# A helical minibinder on a fungal DNA repair methyltransferase

The starting design was a 90-residue minibinder that laid its third and fourth helices against the methylated-DNA--protein-cysteine methyltransferase of Mixia osmundae. All structures and binding effects described here came from computation, and none was measured.

Target sequence: MAPDRPTRVHYMPVMLPSSAQSEKLSLPNYPRTPAMRSAYRLTAFQWRVYDLLHSQIIPAGRVTSYESLARRLSSSPRAVGGALRRNPFAPVVPCHRVVKASGQLGGYMGQSSSRSSSSQGDQKRLQKKIELLAEEGVLFDGKGMLRDPSQLI

Starting design: SAREEFLRDVDSLIRRARGRNPRLEAALRELRRRIRESPEDALDILLDARQAAAEIWAAESSRMSKEMKKAIDDVHELIDDYQDEVEENQ

The two are predicted to dock like this:
């Protein structure tokens, strides 16, 4: 009954029950204490980014922008993007829900959609972002633009 | 080498900060010094530099020129790129 995979903890009522988790394993829990966090090489700023996203301020079915997060965090969009790129808690910290203010998909795990991101690993990370968002009802057209602009908050 | 390239890019950023943002200049000089002296600690040094850049932005961005905002963005990009190089060569 209690799989040890951390499901979408903040999402749990939708998924949880539990019948929906017929076979799963717990995912790593999100570390909350200084003792737990000492195992990670992350800055205080990176923890602020992950805490904010972990709080479900952007729920499944919605996305936000790097610019909007940066404003909330008194930071730059580049610094936010770097923190998302290095997120070791995906998808429990839902960095896949962050896109460009234009509605353009952007990268996943810090991957840029620029032409310099042509590696096989970059394509696999971007495809995973698309899949995670599609599971949440957030779809992009063939040019990588958000189909429903009202989902961008 | 990747380290020599990184240090040249840090030098360029130091020149961009000089005379305009003393806190950013100081953080970049410290980053350069630590990478030169203890390159085996690069991941910890980059962590500290990333935090310093975030703190400068948080404290000063409302009075910062576009040019200095771009410079801090370039610092973040440089740190991310070099961290990738270091992690690949562990």
């Amino acid at each position: 009954m209690a799989p040890d995979r951390p499901t979408r903890v903040h999402y749990m009522p939708v998924m949880l029950p539990s019948s929906a988790q017929s076979e799963k394993l717990s995912l790593p829990n999100y570390p909350r204490t200084p003792a737990m966090r000492s195992a990670y090489r992350l800055t205080a700023f990176q923890w602020r980014v992950y805490d904010l996203l972990h709080s479900q301020i952007i729920p499944a079915g919605r996305v936000t922008s790097y610019e909007s997060l940066a404003r909330r965090l008194s930071s730059s969009p580049r610094a936010v993007g770097g923190a998302l790129r290095r997120n070791p808690f995906a998808p429990v910290v839902p960095c896949h829900r962050v896109v460009k203010a234009s509605g353009q998909l952007g990268g996943y795990m810090g991957q840029s959609s620029s032409r310099s991101s042509s590696s096989q690993g970059d394509q696999k990370r971007l495809q995973k972002k698309i899949e995670l968002l599609a599971e949440e009802g957030v779809l992009f057209d063939g040019k990588g633009m958000l189909r429903d602009p009202s989902q961008l908050i | 080498s990747a380290r020599e390239e990184f240090l040249r890019d840090v030098d360029s950023l130091i020149r961009r900060a000089r005379g305009r943002n003393p806190r950013l200049e100081a953080a970049l000089r410290e980053l350069r010094r630590r990478i030169r002296e203890s390159p085996e600690d690069a991941l910890d040094i980059l962590l500290d530099a990333r935090q310093a850049a975030a703190e400068i932005w948080a404290a000063e961005s409302s009075r910062m020129s576009k040019e200095m905002k771009k410079a801090i963005d370039d610092v973040h990009e440089l740190i991310d790129d070099y961290q990738d190089e270091v992690e690949e060569n562990q």

Helix 3 ran along target residues R41 to F45 and reached the target's S75 and S76 loop with a tryptophan. Helix 4 presented a largely acidic face to the target's R78, R85 and R86. A script chose the substitutions, making each variant from the parent, the best design up to that point. Substitutions always refer to the binder.

## Helix 4 and the target's arginines

The first variant was D80->N. The binder's D80 had formed a salt bridge with target R86, along with a hydrogen bond involving the backbone. With this substitution, predicted engagement with the target was severely impaired, and the parent was kept. The variant could not be placed reliably on the target. Asparagine has nearly the shape of aspartate but no charge, which suggested that the carboxylate mattered at this arginine-rich site.

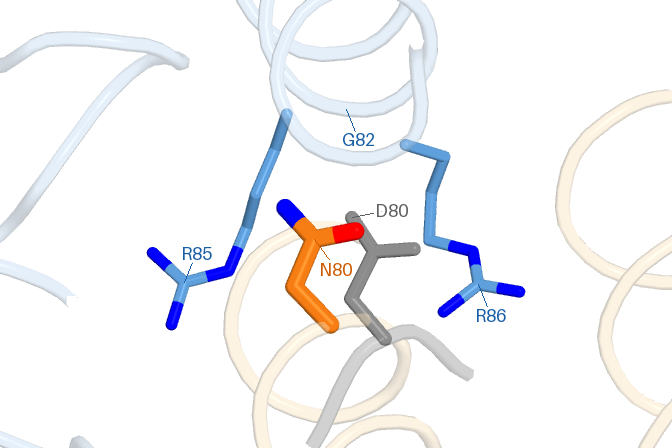
D80->N beside target G82, R85 and R86, with the old side chain in gray, the new one in orange and target residues in blue. Each close-up shows one of several predicted models, with close polar atoms joined by dashes; a bond that most other predictions lack is treated as absent in the text.

In W57->Y + H76->Y + D80->Q, the binder's W57 had rested against target S75 and S76 and hydrogen-bonded to the S75 backbone. Its H76 had touched target A79, and D80 had paired with target R86. The combination appeared highly detrimental to predicted binding and was discarded. No dependable binding mode emerged. Neutralizing position 80 again was a plausible cause, although either tyrosine could have contributed.

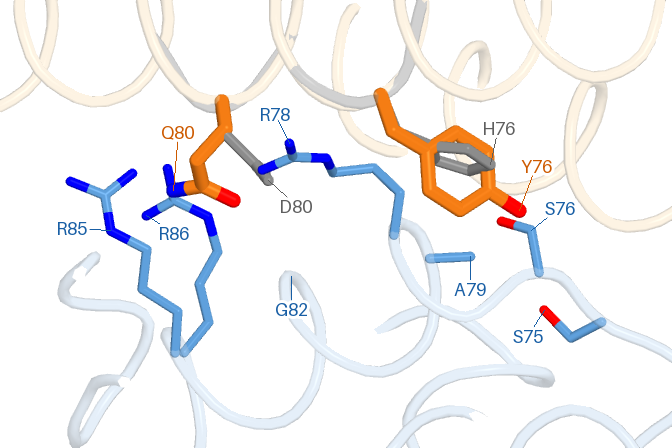
D80->Q and H76->Y, laid onto the parent's pose, near target R78, A79, R85 and R86.

E87->D shortened a side chain that had made a salt bridge with target R86. It left the design a weaker predicted binder, so glutamate stayed. The new aspartate had no lasting contact with the target, though the binder's D80 gained a salt bridge to target R78. With the charge unchanged, the likely problem was reach: this position seemed to need glutamate's extra methylene to meet the arginine.

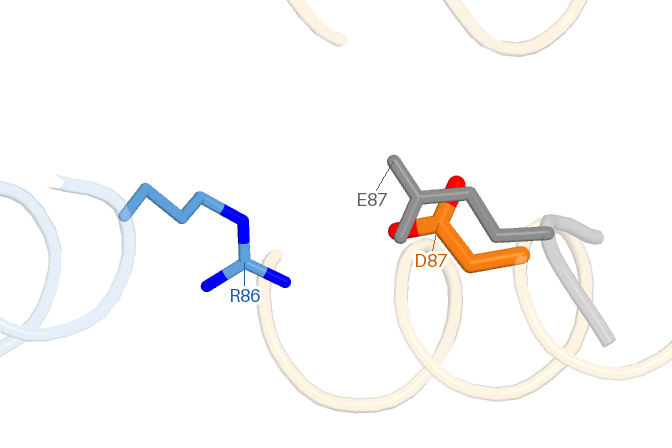
E87->D and target R86.

E4->D + E30->K + Q83->Y altered two residues away from the interface, in helices 1 and 2, and a glutamine that had lain against target R86. On taking these substitutions, the binder was expected to engage the target far less well, and they were dropped. Its position on the target became uncertain. A rigid ring at position 83 may have fitted poorly beside the arginine, but effects of the distant changes could not be excluded.

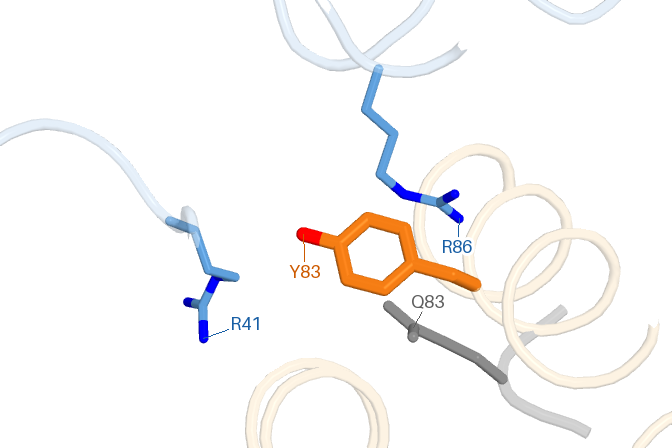
Q83->Y with target R41 and R86.

E77->K reversed the charge of a residue that had leaned on target R78. The substitution appeared strongly detrimental to computed binding and was not retained. The variant had no trustworthy placement. Lysine would have put a positive charge next to the arginine, so repulsion in place of attraction was the simplest explanation.

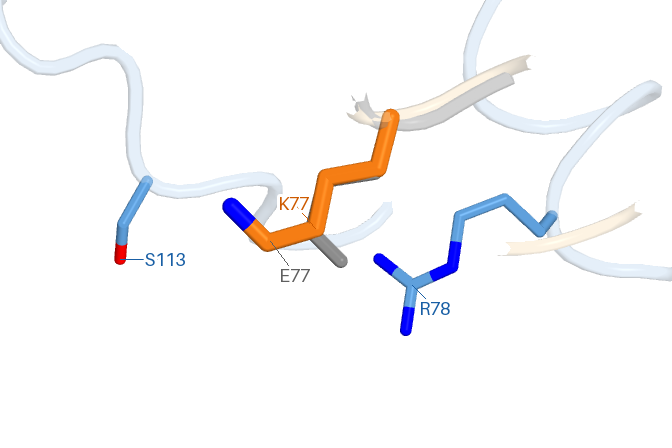
E77->K near target R78 and S113.

## Helix 3 and the flanks of target R86

R50->D + A58->Q changed two sites in helix 3. The binder's R50 had contacted target T43 while holding its positive charge near target R86, and A58 had only grazed target S74. The pair left the design a stronger predicted binder, and it became the parent. D50 made slight contact with target T43 and Q46, Q58 brushed target R48 and S74, and the binder's D80 gained a salt bridge to target R85. Relief of repulsion near R86 was a reasonable explanation, though neither substitution was tried alone.

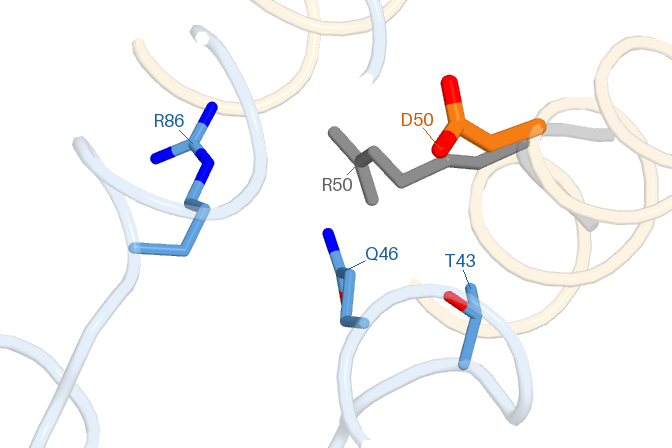
R50->D among target T43, Q46 and R86.

Q83->M replaced the glutamine lying against target R86. With methionine there, modelled engagement was enhanced, and the substitution was carried forward. The new side chain touched the same arginine, so the contacts alone did not explain the gain. Arginine offers a hydrocarbon stem and a flat guanidinium face, and a flexible nonpolar chain may have fitted these better than an amide or the tyrosine tried earlier.

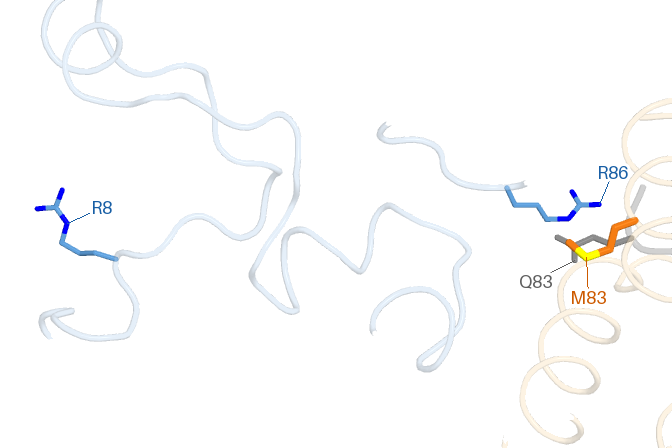
Q83->M with target R8 and R86.

Of the residues changed in I35->L + Q51->E + M68->V, only Q51 had been in steady contact, resting on target T43 and A44 and hydrogen-bonding to the backbone of target F45. The set appeared beneficial to predicted binding, and all three substitutions entered the parent. The binder shifted on the target, with E51 keeping the glutamine's contacts and L35 and V68 remaining outside the interface. A carboxylate can be a good acceptor for backbone NH groups near the start of a helix, as here, but altered packing within the binder could also have accounted for the gain.

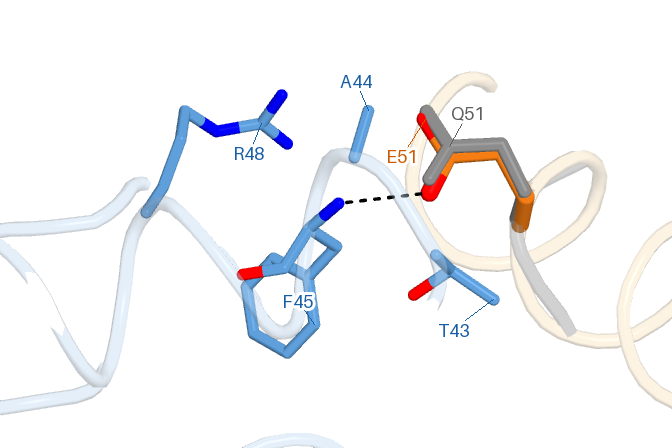
Q51->E, with the two designs superposed, beside target T43, A44, F45 and R48.

## The middle of the two contact helices

D80->E + M83->D acted on the aspartate that now bridged target R85 and R86 and on the methionine against R86. It left the design a much weaker predicted binder and was set aside. No reliable arrangement of the complex was found, even though the variant was more acidic. Charge alone was evidently insufficient: glutamate may have been too long for position 80, or aspartate may have been a poor replacement for methionine's nonpolar surface.

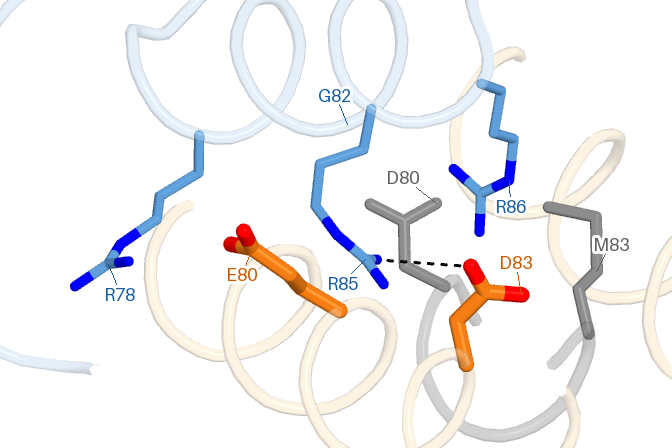
D80->E and M83->D facing target R78, G82, R85 and R86.

E51->D + W57->Y reduced the size of two helix 3 residues. E51 had engaged target T43 to F45, and W57 had covered target S75 and S76 while bonding to the S75 backbone. When the binder took on both, its predicted engagement was impaired, and the parent stood. The binder moved, and its D44 packed against target R41. D51 kept the bond to the target's F45 backbone and added one to T43, but no longer touched target A44. Y57 lay against target S74 to S76 without the backbone hydrogen bond. Losing that bond, or the reach of glutamate, could have caused the decline.

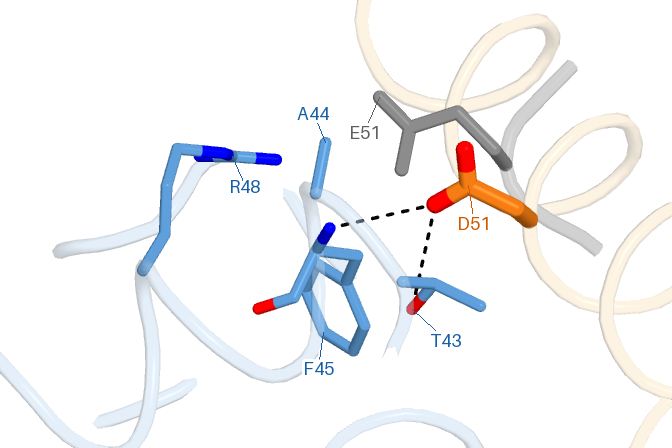
E51->D beside target T43, A44, F45 and R48.

D81->N removed the charge from a residue that had only skimmed target S114 and R115. It appeared essentially inconsequential for predicted binding, and the parent was unchanged. N81 retained a light contact with target R115. The same exchange had been costly at position 80, which suggested that an acid mattered when it was paired with an arginine and much less when it merely lay nearby.

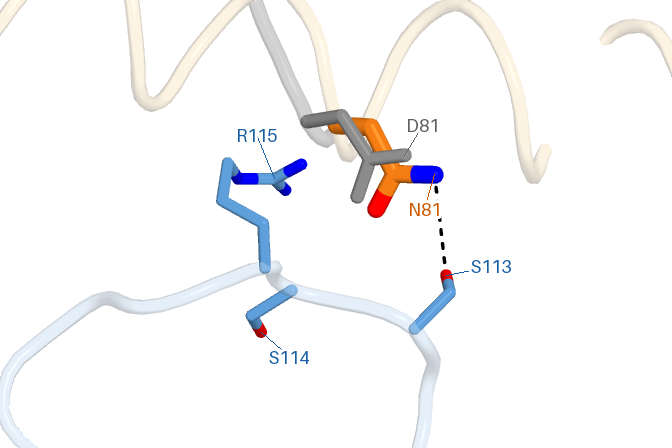
D81->N near target S113, S114 and R115.

A54->M enlarged a small side chain that had sat against target F45. It left the design a far weaker binder in the prediction, so alanine was kept. Methionine still touched F45, but the binder was displaced: its E51 lost contact with target A44, while its Q58 gained a hydrogen bond to the backbone of target L73. Although methionine often suits an aromatic neighbor, there was probably too little room here, and alanine allowed the helix to approach closely.

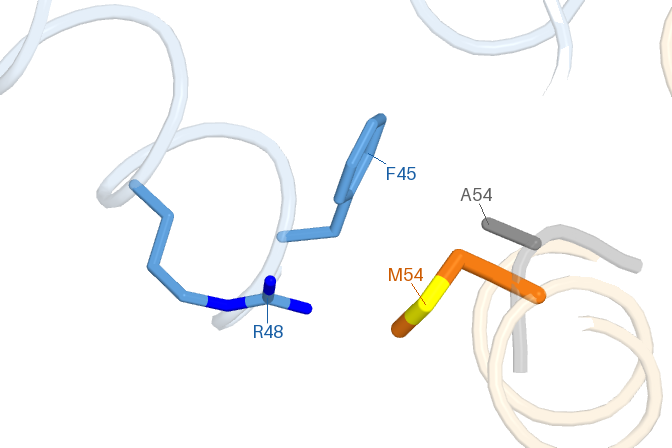
A54->M next to target F45 and R48.

## The polar face of helix 4

D80->S + E87->H replaced the aspartate paired with target R85 and R86 and the glutamate paired with R86. With these substitutions, engagement was predicted to be greatly impaired, and neither was adopted. In a shifted pose, S80 hydrogen-bonded to target R85 and made backbone hydrogen bonds with both arginines, while H87 had no persistent partner. The binder's K70 also came near the like-charged target R78. Neutral hydrogen bonds apparently could not make up for the lost salt bridges, though the cost could not be divided between the two sites.

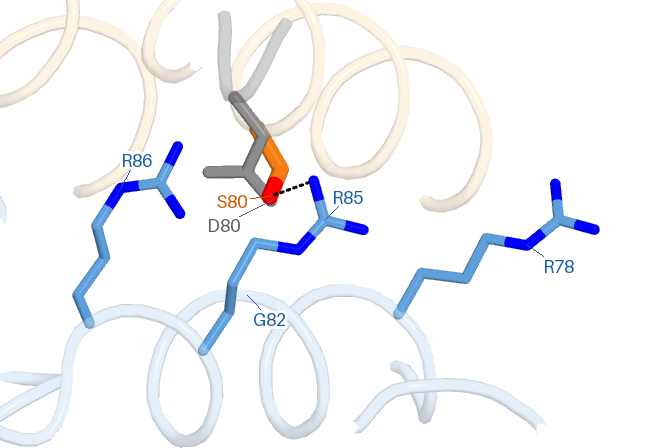
D80->S with target R78, G82, R85 and R86.

In D73->E + D81->L + D84->E, the binder's D73 had hydrogen-bonded to target S76 and touched R78. Its D81 had lightly met target S114 and R115, and its D84 had formed a salt bridge with target R86. The combination appeared very detrimental to modelled binding and was rejected. The variant had no well-defined position on the target. Lengthening the aspartates may have misplaced their carboxylates, or leucine may have suited its polar surroundings poorly. Since asparagine had been tolerated at position 81, loss of that charge seemed a less likely cause.

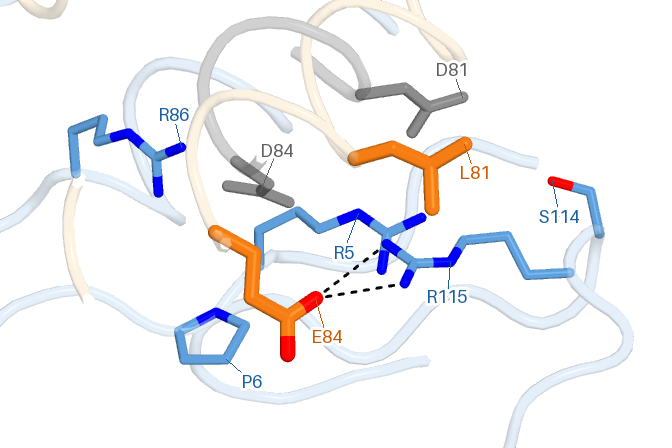
D84->E and D81->L near target R86, S114 and R115.

E40->R + D80->S + M83->A changed a loop residue with no steady target contact, the aspartate bridging target R85 and R86, and the methionine lying on R86. It left the design a much weaker predicted binder, and the parent was retained. The binder settled differently, with R40 still out of contact, S80 hydrogen-bonded to target R85, and A83 scarcely reaching target R86. That arginine had lost both an acidic partner and most of a nonpolar contact, which probably contributed, and the binder had also become less negative toward a basic surface.

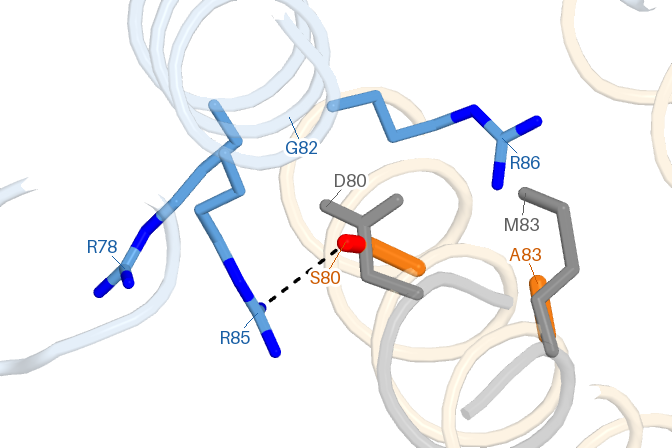
D80->S and M83->A opposite target R78, G82, R85 and R86.

## The interface as a whole

The best design carried I35->L + R50->D + Q51->E + A58->Q + M68->V + Q83->M. It was predicted to bind far better than the starting design, with a confidently modelled interface in which its Q58 hydrogen-bonded to target R48 and its E77 formed a salt bridge with target R78.

Final design: SAREEFLRDVDSLIRRARGRNPRLEAALRELRRRLRESPEDALDILLDADEAAAEIWQAESSRMSKEVKKAIDDVHELIDDYMDEVEENQ

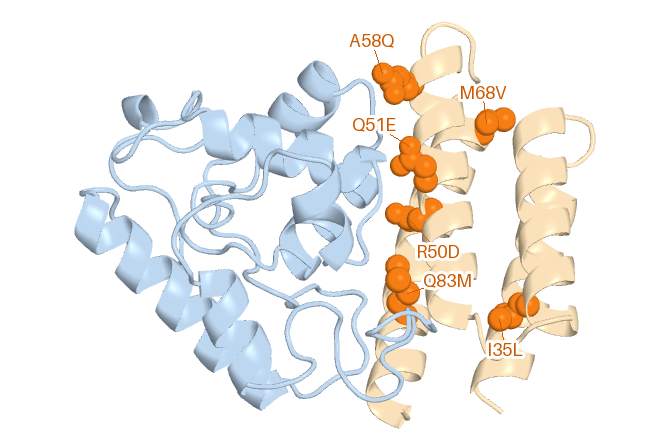
The final complex, with the target in pale blue, the binder in pale orange and side chains that differ from the start as orange spheres.

On helix 4, the predictions favored acids of the right length facing the target's arginines: E77 at R78, D80 between R85 and R86, and E87 at R86. Every variant that replaced D80 fared much worse, although only asparagine was tried alone. Flexible, nonpolar methionine was favored at binder position 83, while position 81 tolerated a neutral amide. The binder's D73 and D84 also made polar contacts, but their separate importance was unresolved.

On helix 3, the predictions favored small A54 against target F45. With less certainty, since they were changed only in combinations, they favored E51 at the target's F45 backbone, W57 at the S75 backbone, D50 and Q58. The binder's L43, D44 and L47 met target R41 and were never varied. The changes to avoid, according to the predictions, were positive charge facing the arginines, neutralizing or resizing the acids paired with them, and added bulk at binder position 54.